The target is a DUF2203 domain-containing protein.

Target sequence: MTWIMKTFRLEEATALLGTLRPLVCEIVRLRRDLAIGLLEVDAAARMQPDAGMSGRAATLANQARVLQARIARLAEDIQSYGCTLKDIDLGLLDFPAIRSGQLINLCWKLDEPTIAFWHGMDEGFAARKSLSRRRNQ

Starting minibinder sequence: NEKKRIARELVKIAKKEAKRYDDDEEVNELLKRLEELAQKIIDSDDDDEINFYFFLLMVFLARLILLLIFFDPEARRWRRRR

Here is the predicted structure of the unmutated complex.
Amino acid sequence: MTWIMKTFRLEEATALLGTLRPLVCEIVRLRRDLAIGLLEVDAAARMQPDAGMSGRAATLANQARVLQARIARLAEDIQSYGCTLKDIDLGLLDFPAIRSGQLINLCWKLDEPTIAFWHGMDEGFAARKSLSRRRNQ
Amino acid sequence: NEKKRIARELVKIAKKEAKRYDDDEEVNELLKRLEELAQKIIDSDDDDEINFYFFLLMVFLARLILLLIFFDPEARRWRRRR
Repeated sequence: MTWIMKTFRLEEATALLGTLRPLVCEIVRLRRDLAIGLLEVDAAARMQPDAGMSGRAATLANQARVLQARIARLAEDIQSYGCTLKDIDLGLLDFPAIRSGQLINLCWKLDEPTIAFWHGMDEGFAARKSLSRRRNQ
Repeated sequence: NEKKRIARELVKIAKKEAKRYDDDEEVNELLKRLEELAQKIIDSDDDDEINFYFFLLMVFLARLILLLIFFDPEARRWRRRR
């Protein structure tokens, strides 16, 4: 598919962080709000077990559904830049890139000030390697 | 009645799709909650009660689906160990 054909130079991906960071920050926040909201749904359902669709649990569940839709739209917006949103708790993005003739991912998460890591296409977050120790492309 | 069949199938599918997260406490708690909601649907003869718990089932299921799409099991294991 054509979206997997987009690759980034390091400078190009880094330049996008100004745009992406606030969006990723927001989706991480919405994810936390959703987790809290679902705990509230459960608590309300226990408080009024017979209230059904007219009760507070149904109101809160509908609010959670709205948050889920917002998260989905924001994830689409983030990925429309050509990166992949890998984990909404860490705010983890992968940017496809070419390194030494091979397709790899540049790897960034929200608490990192710049893109400083990469990993192979068959590897994930735990195996990521520092860019700064080797300056090869 | 149809909602009862659908609830059983959705929980079965959810468990299958979530297998690679079998050490993740949040995923396991969501699966347990889905099972509980499905059981309330199955055990009920009240259509309003069935509709309510089916609505809740779909909301919690959508939460699980978001986790499965946007949740890297390696990253989540790393986060828990920190």

All structures and binding effects described here are computed predictions, not laboratory measurements.

## Variant 1

The binder mutations are phenylalanine 55 to leucine and alanine 75 to arginine. Phe55 packs on target Met53, Ala58, Ala61 and Asn62, and Ala75 on target Leu90 and Phe125. Predicted affinity is much lower, so the starting design remains the reference. Leu55 loses Asn62 and Arg75 finds no stable contact, perhaps being too long and polar for this hydrophobic site. Either could be responsible.

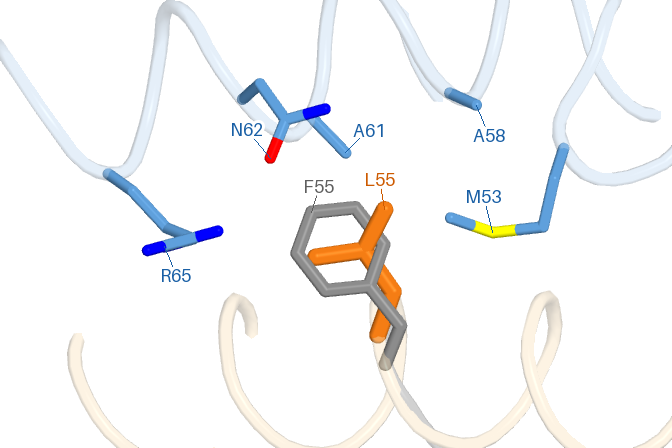
Phenylalanine 55 to leucine near target Met53, Ala58 and Ala61, with the old side chain gray, the new one orange and target residues blue. Only one of the repeated predictions is pictured each time, with dashes for its possible hydrogen bonds; some don't hold up in repeat predictions, and the text doesn't count them.

## Variant 2

Binder phenylalanine 55 changes to tyrosine, and glutamate 74, which hydrogen-bonds to the target backbone at Phe125 and Ala126, to alanine. The pair is predicted to be tolerated, leaving the reference unchanged. Tyr55 hydrogen-bonds to target Asn62 and Arg65, possibly offsetting the bonds that Ala74 cannot make.

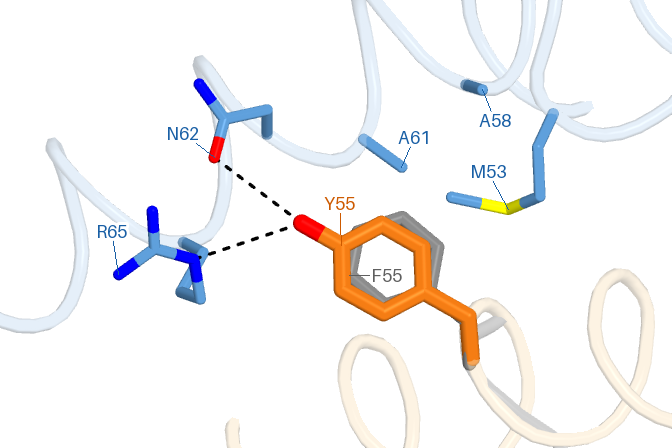
Phenylalanine 55 to tyrosine near target Met53, Asn62 and Arg65.

## Variant 3

The binder takes arginine 33 to histidine and valine 59 to alanine. Arg33 forms a salt bridge with target Asp42, and Val59 a backbone hydrogen bond with target Gln68. The variant is predicted to bind far worse and is dropped. His33 only hydrogen-bonds to Asp42, while Ala59 touches target Arg65 and loses the Gln68 bond. Both losses may matter.

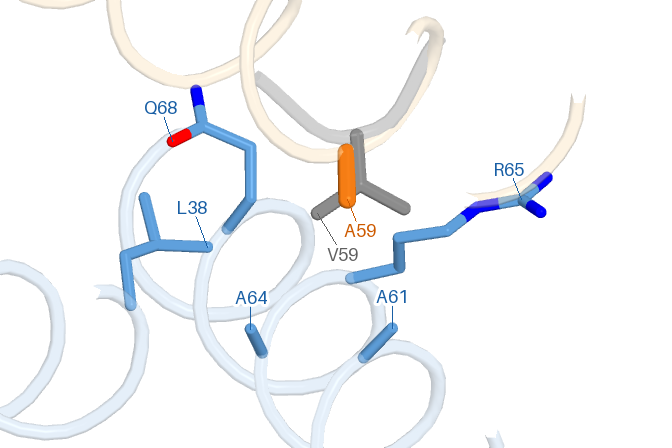
Valine 59 to alanine near target Ala61, Arg65 and Gln68.

## Variant 4

Binder alanine 62 changes to glycine and leucine 67 to phenylalanine. The old residues only graze target Gln68 and Arg31, respectively. Predicted affinity is higher, and this becomes the reference. Both positions remain marginal, and although binder Val59 gains packing on target Ala61, the contacts do not clearly explain the improvement.

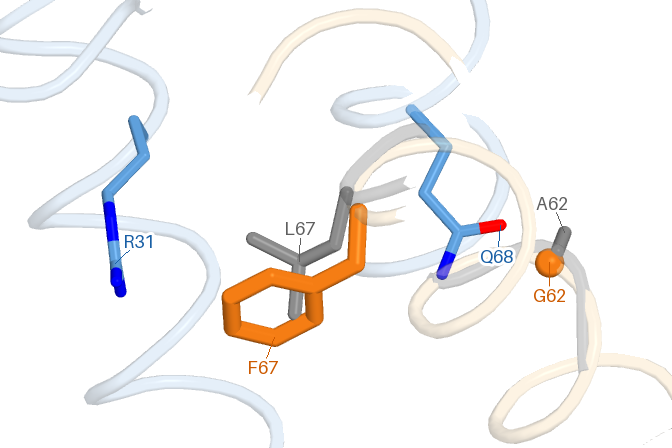
Alanine 62 to glycine and leucine 67 to phenylalanine near target Gln68 and Arg31.

## Variant 5

Binder phenylalanine 70 changes to leucine. Phe70 packs on target Ala75, Leu85 and Ile88, and its backbone hydrogen-bonds to that of Ile88. By the model, the variant is far less likely to bind, and it is discarded. No reliable binding mode emerges, suggesting that leucine cannot fill the site occupied by the ring.

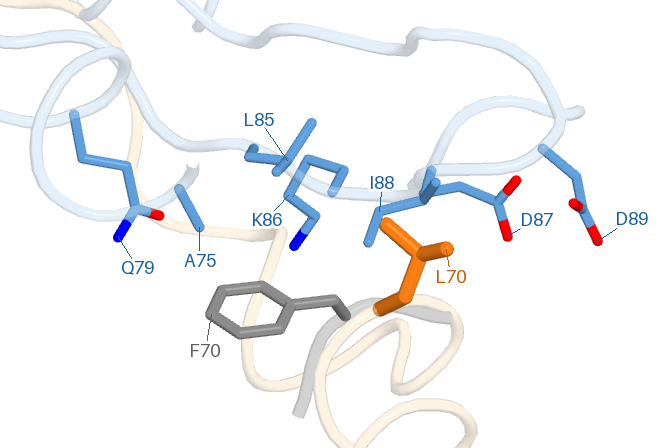
Phenylalanine 70 to leucine, overlaid on the earlier pose, near target Ala75, Leu85 and Ile88.

## Variant 6

The binder mutations are phenylalanine 60 to leucine and tryptophan 78 to arginine. Phe60 rests on target Leu38, Val41 and Asp42, and Trp78 on target Leu90, Lys109 and Phe125. The pair is predicted to be severely damaging and is rejected. The model cannot place the binder with confidence, plausibly because aromatic packing is lost at one or both sites.

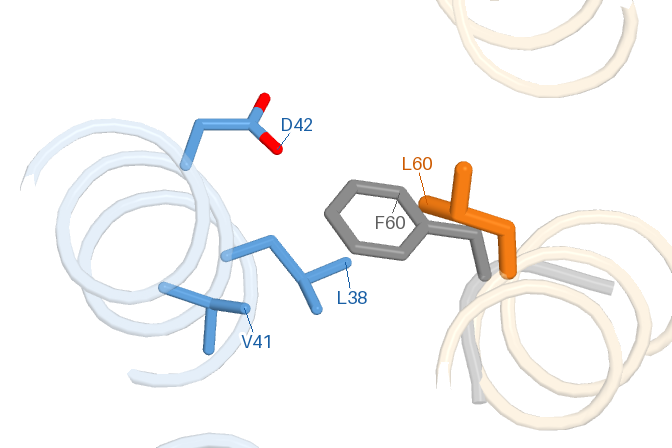
Phenylalanine 60 to leucine, overlaid on the earlier pose, near target Leu38, Val41 and Asp42.

## Variant 7

Binder glutamate 36, which has no lasting target contact, changes to alanine, and phenylalanine 70, seated against target Leu85 and Ile88, to methionine. Predicted affinity is far lower, and the reference stands. The placement is again uncertain. Given the leucine result, losing the ring at position 70 is the likelier cause.

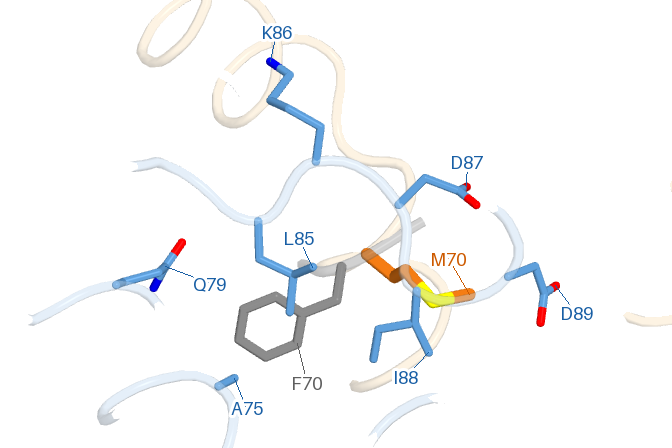
Phenylalanine 70 to methionine, overlaid on the earlier pose, near target Ala75, Leu85 and Ile88.

## Variant 8

Binder arginine 63 changes to threonine. Arg63 packs on target Leu34 and Leu38, close to the positive charge of target Arg31. The variant is predicted to bind better and becomes the reference, retaining Gly62 and Phe67. Thr63 keeps the leucine contacts and hydrogen-bonds to target Gln68, while binder Phe67 now packs on Arg31. Relief of charge repulsion and the new bond probably both help.

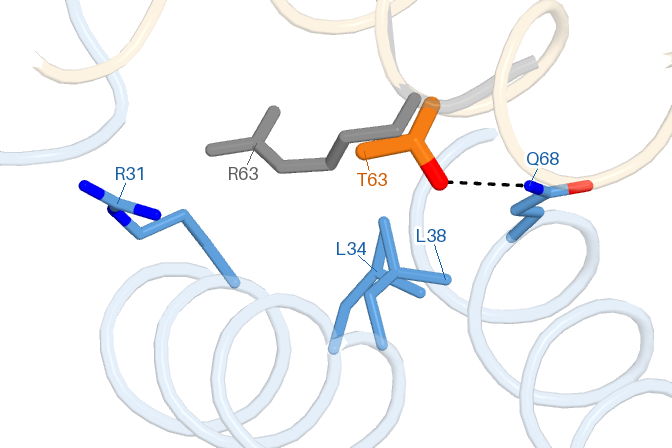
Arginine 63 to threonine near target Arg31, Leu34, Leu38 and Gln68.

## Variant 9

The binder takes phenylalanine 52 to histidine and arginine 82 to lysine. Phe52 lies on target Gly52, Met53 and Ala57, while Arg82 has no consistent partner. Predicted affinity is about the same, so the reference stays. His52 keeps Gly52 and Met53, suggesting that the Ala57 contact is dispensable.

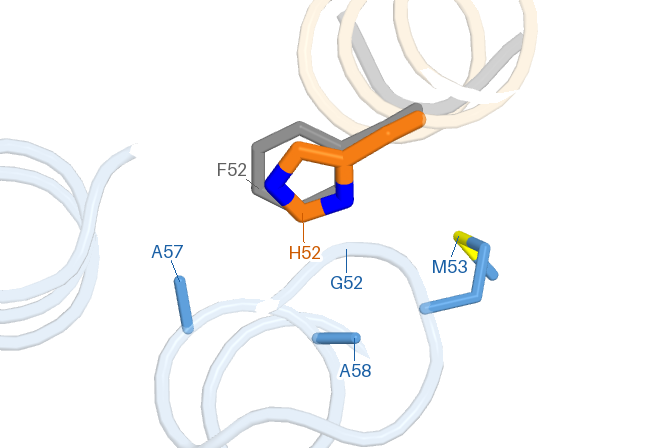
Phenylalanine 52 to histidine near target Gly52, Met53 and Ala57.

## Variant 10

Binder alanine 75, which packs on target Asp87, Leu90 and Phe125, changes to valine. The mutation is predicted to be tolerated but is not adopted. Val75 keeps the same partners, so a slightly larger nonpolar group appears to fit, although binder Asp72 loses its backbone bond to target Lys86.

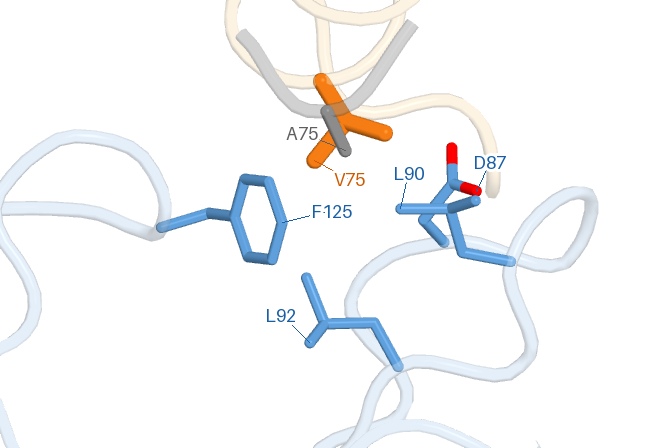
Alanine 75 to valine near target Asp87, Leu90 and Phe125.

## Variant 11

The same binder residue, beside target Leu90 and Phe125, changes from alanine 75 to lysine. This variant is predicted to bind much worse and is set aside. Lys75 only brushes target Asp87 and Gly124, and binder Glu74 loses its bond to Phe125. As with arginine, a long charged chain seems unsuited to this snug site.

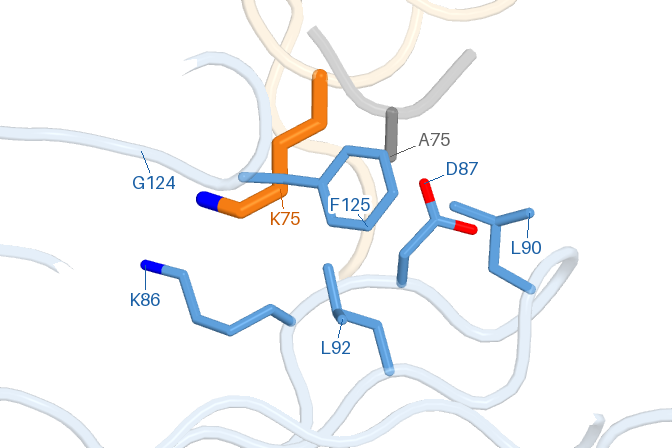
Alanine 75 to lysine near target Asp87, Leu90, Gly124 and Phe125.

## Variant 12

Binder glutamate 74, hydrogen-bonded to the backbone of target Phe125 and Ala126, changes to isoleucine. The model makes binding far less likely, and the reference holds. Ile74 packs on Ala126 without those bonds. Since alanine was tolerated alongside Tyr55, branched nonpolar bulk against the polar backbone may add to the cost.

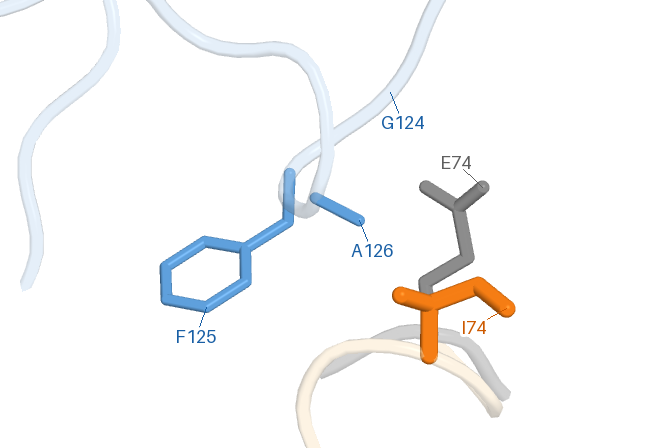
Glutamate 74 to isoleucine near target Gly124, Phe125 and Ala126.

## Variant 13

Binder arginine 82, which makes no persistent target contact, changes to asparagine. Predicted affinity is essentially unchanged, as is the reference. Asn82 also finds no partner, consistent with a position outside the interface.

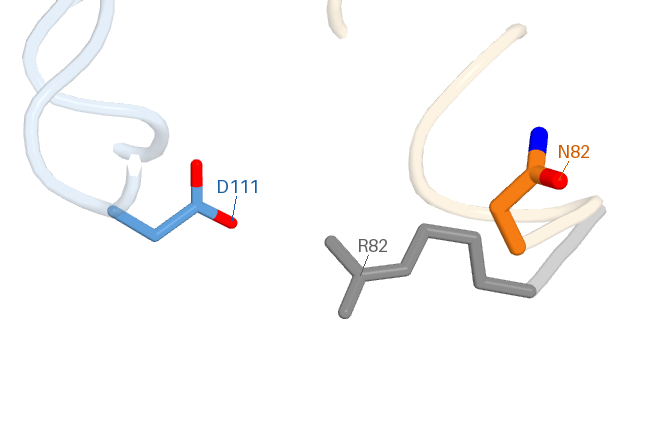
Arginine 82 to asparagine, shown with target Asp111.

## Variant 14

Binder leucine 56, which touches target Val41, changes to tryptophan. The mutation is predicted to be strongly damaging and is not kept. Trp56 also reaches target Asp42 and Ala45, but binder Phe60 loses its packing on Val41 and Asp42, and binder Arg33 its packing on Asp42. The large ring probably crowds out its neighbours.

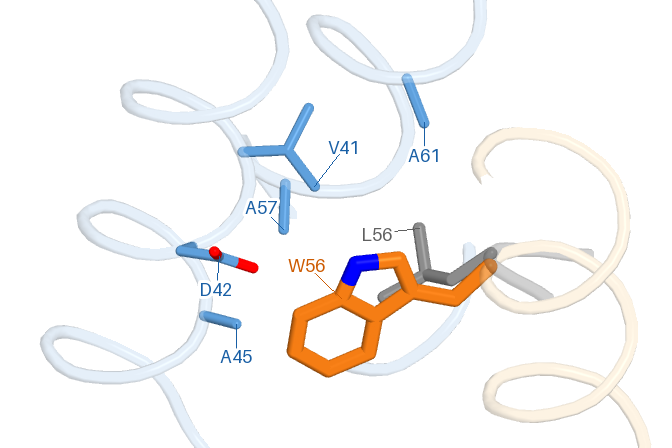
Leucine 56 to tryptophan near target Val41, Asp42 and Ala45.

## Variant 15

Binder arginine 79 changes to serine. Arg79 packs on target Leu90 and forms a salt bridge with target Asp89, near target Arg32. The predicted effect is neutral, and the reference is retained. Ser79 hardly reaches Leu90, but relief of repulsion from Arg32 may balance the lost salt bridge.

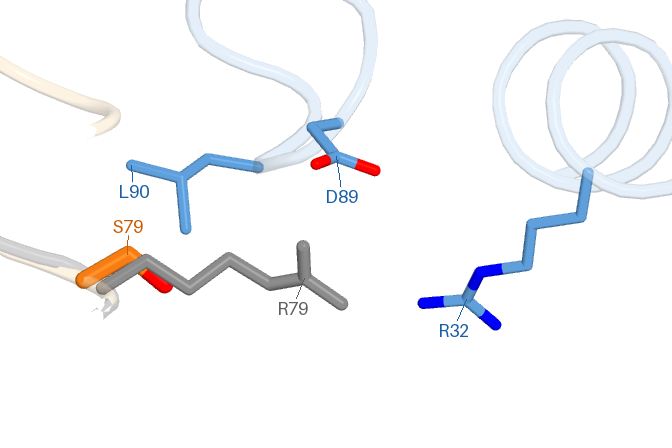
Arginine 79 to serine near target Arg32, Asp89 and Leu90.

## Variant 16

The binder mutations are phenylalanine 52 to tyrosine and phenylalanine 71 to valine. Phe52 contacts target Gly52, Met53 and Ala57, and Phe71 target Arg31 and Ile88. The variant is predicted to bind about as well and does not replace the reference. Tyr52 keeps Gly52 and Met53, while Val71 makes only glancing contacts, suggesting that neither phenylalanine is essential.

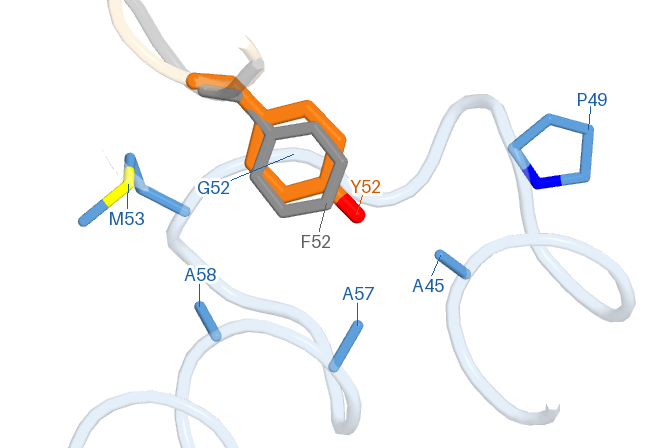
Phenylalanine 52 to tyrosine near target Gly52, Met53 and Ala57.

## Variant 17

Binder threonine 63 changes to aspartate and phenylalanine 70 to tyrosine. Thr63 contacts target Leu34, Leu38 and Gln68, and Phe70 target Ala75, Leu85 and Ile88. Predicted affinity falls sharply, so neither is kept. Asp63 gains a salt bridge with target Arg31 but loses Leu34 and Gln68, while Tyr70 preserves the ring's contacts. Burying either the charge or the hydroxyl could be costly.

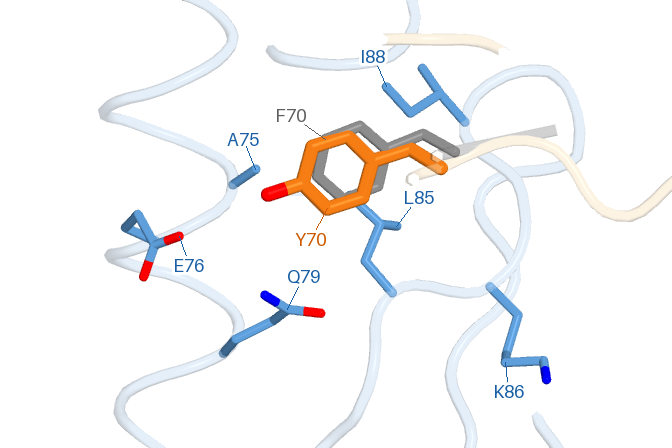
Phenylalanine 70 to tyrosine near target Ala75, Leu85 and Ile88.

## Variant 18

The binder takes phenylalanine 71 to proline and tryptophan 78 to tyrosine. Phe71 packs on target Arg31 and Ile88, and Trp78 on target Leu90, Lys109 and Phe125. The pair is predicted to bind worse and is dropped. Pro71 only skims target Lys86, Tyr78 loses Lys109, and binder Phe70 loses its backbone bond to Ile88. Proline may distort the loop, though the smaller ring could also contribute.

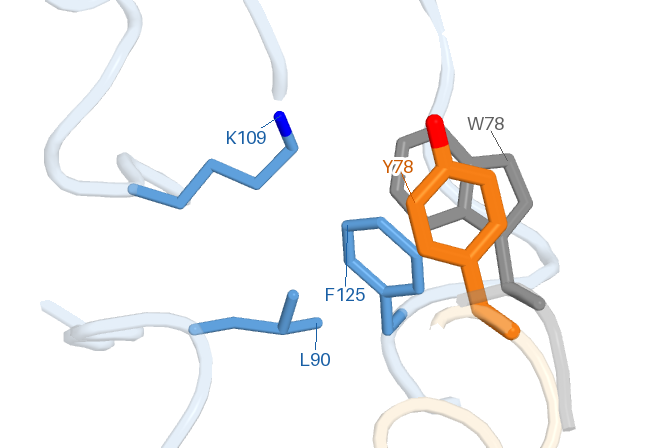
Tryptophan 78 to tyrosine near target Leu90, Lys109 and Phe125.

## Variant 19

Binder glutamate 26 changes to aspartate and phenylalanine 55 to leucine. Glu26 forms a salt bridge with target Arg31, and Phe55 packs on target Met53, Ala58, Ala61 and Arg65. By the model, binding is less likely, and the reference stays. Asp26 appears too short to reach Arg31, and Leu55 loses Arg65. Their effects cannot be separated.

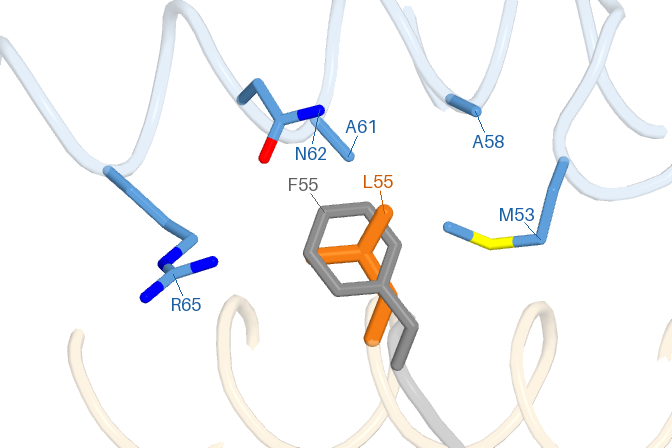
Phenylalanine 55 to leucine near target Met53, Ala58, Ala61 and Arg65.

## Best design and target preferences

Variant 8 is the best overall. It carries Gly62, Thr63 and Phe67 and is predicted to bind far better than the starting design, with a confidently modelled interface.

Final sequence: NEKKRIARELVKIAKKEAKRYDDDEEVNELLKRLEELAQKIIDSDDDDEINFYFFLLMVFLGTLILFLIFFDPEARRWRRRR

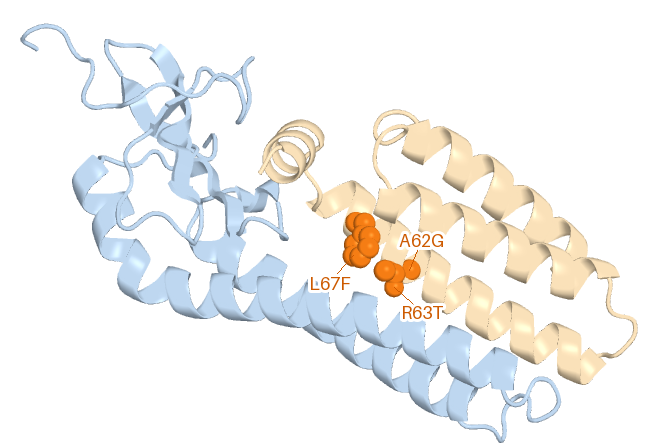
The final complex, with the target pale blue, the binder pale orange and side chains that differ from the start as orange spheres.

The predictions favor phenylalanine at binder position 70, against target Ala75, Leu85 and Ile88, and threonine at 63, between the target's Leu34, Leu38 and Gln68. Binder position 75 suits a small nonpolar residue, 56 favors leucine over tryptophan, and 74 favors glutamate facing the target backbone. Evidence from paired mutations supports keeping Gly62 with Phe67, aromatic rings at binder positions 55, 60 and 78, binder Val59, and the salt bridges from binder Glu26 and Arg33 to target Arg31 and Asp42.

Binder positions 52, 79 and 82 accept the substitutions tried, and 71 accepts valine. The predictions disfavor charge at binder position 63, long positive side chains at 75, isoleucine at 74, extra bulk at 56, non-aromatic residues at 70 and, less certainly, proline at 71.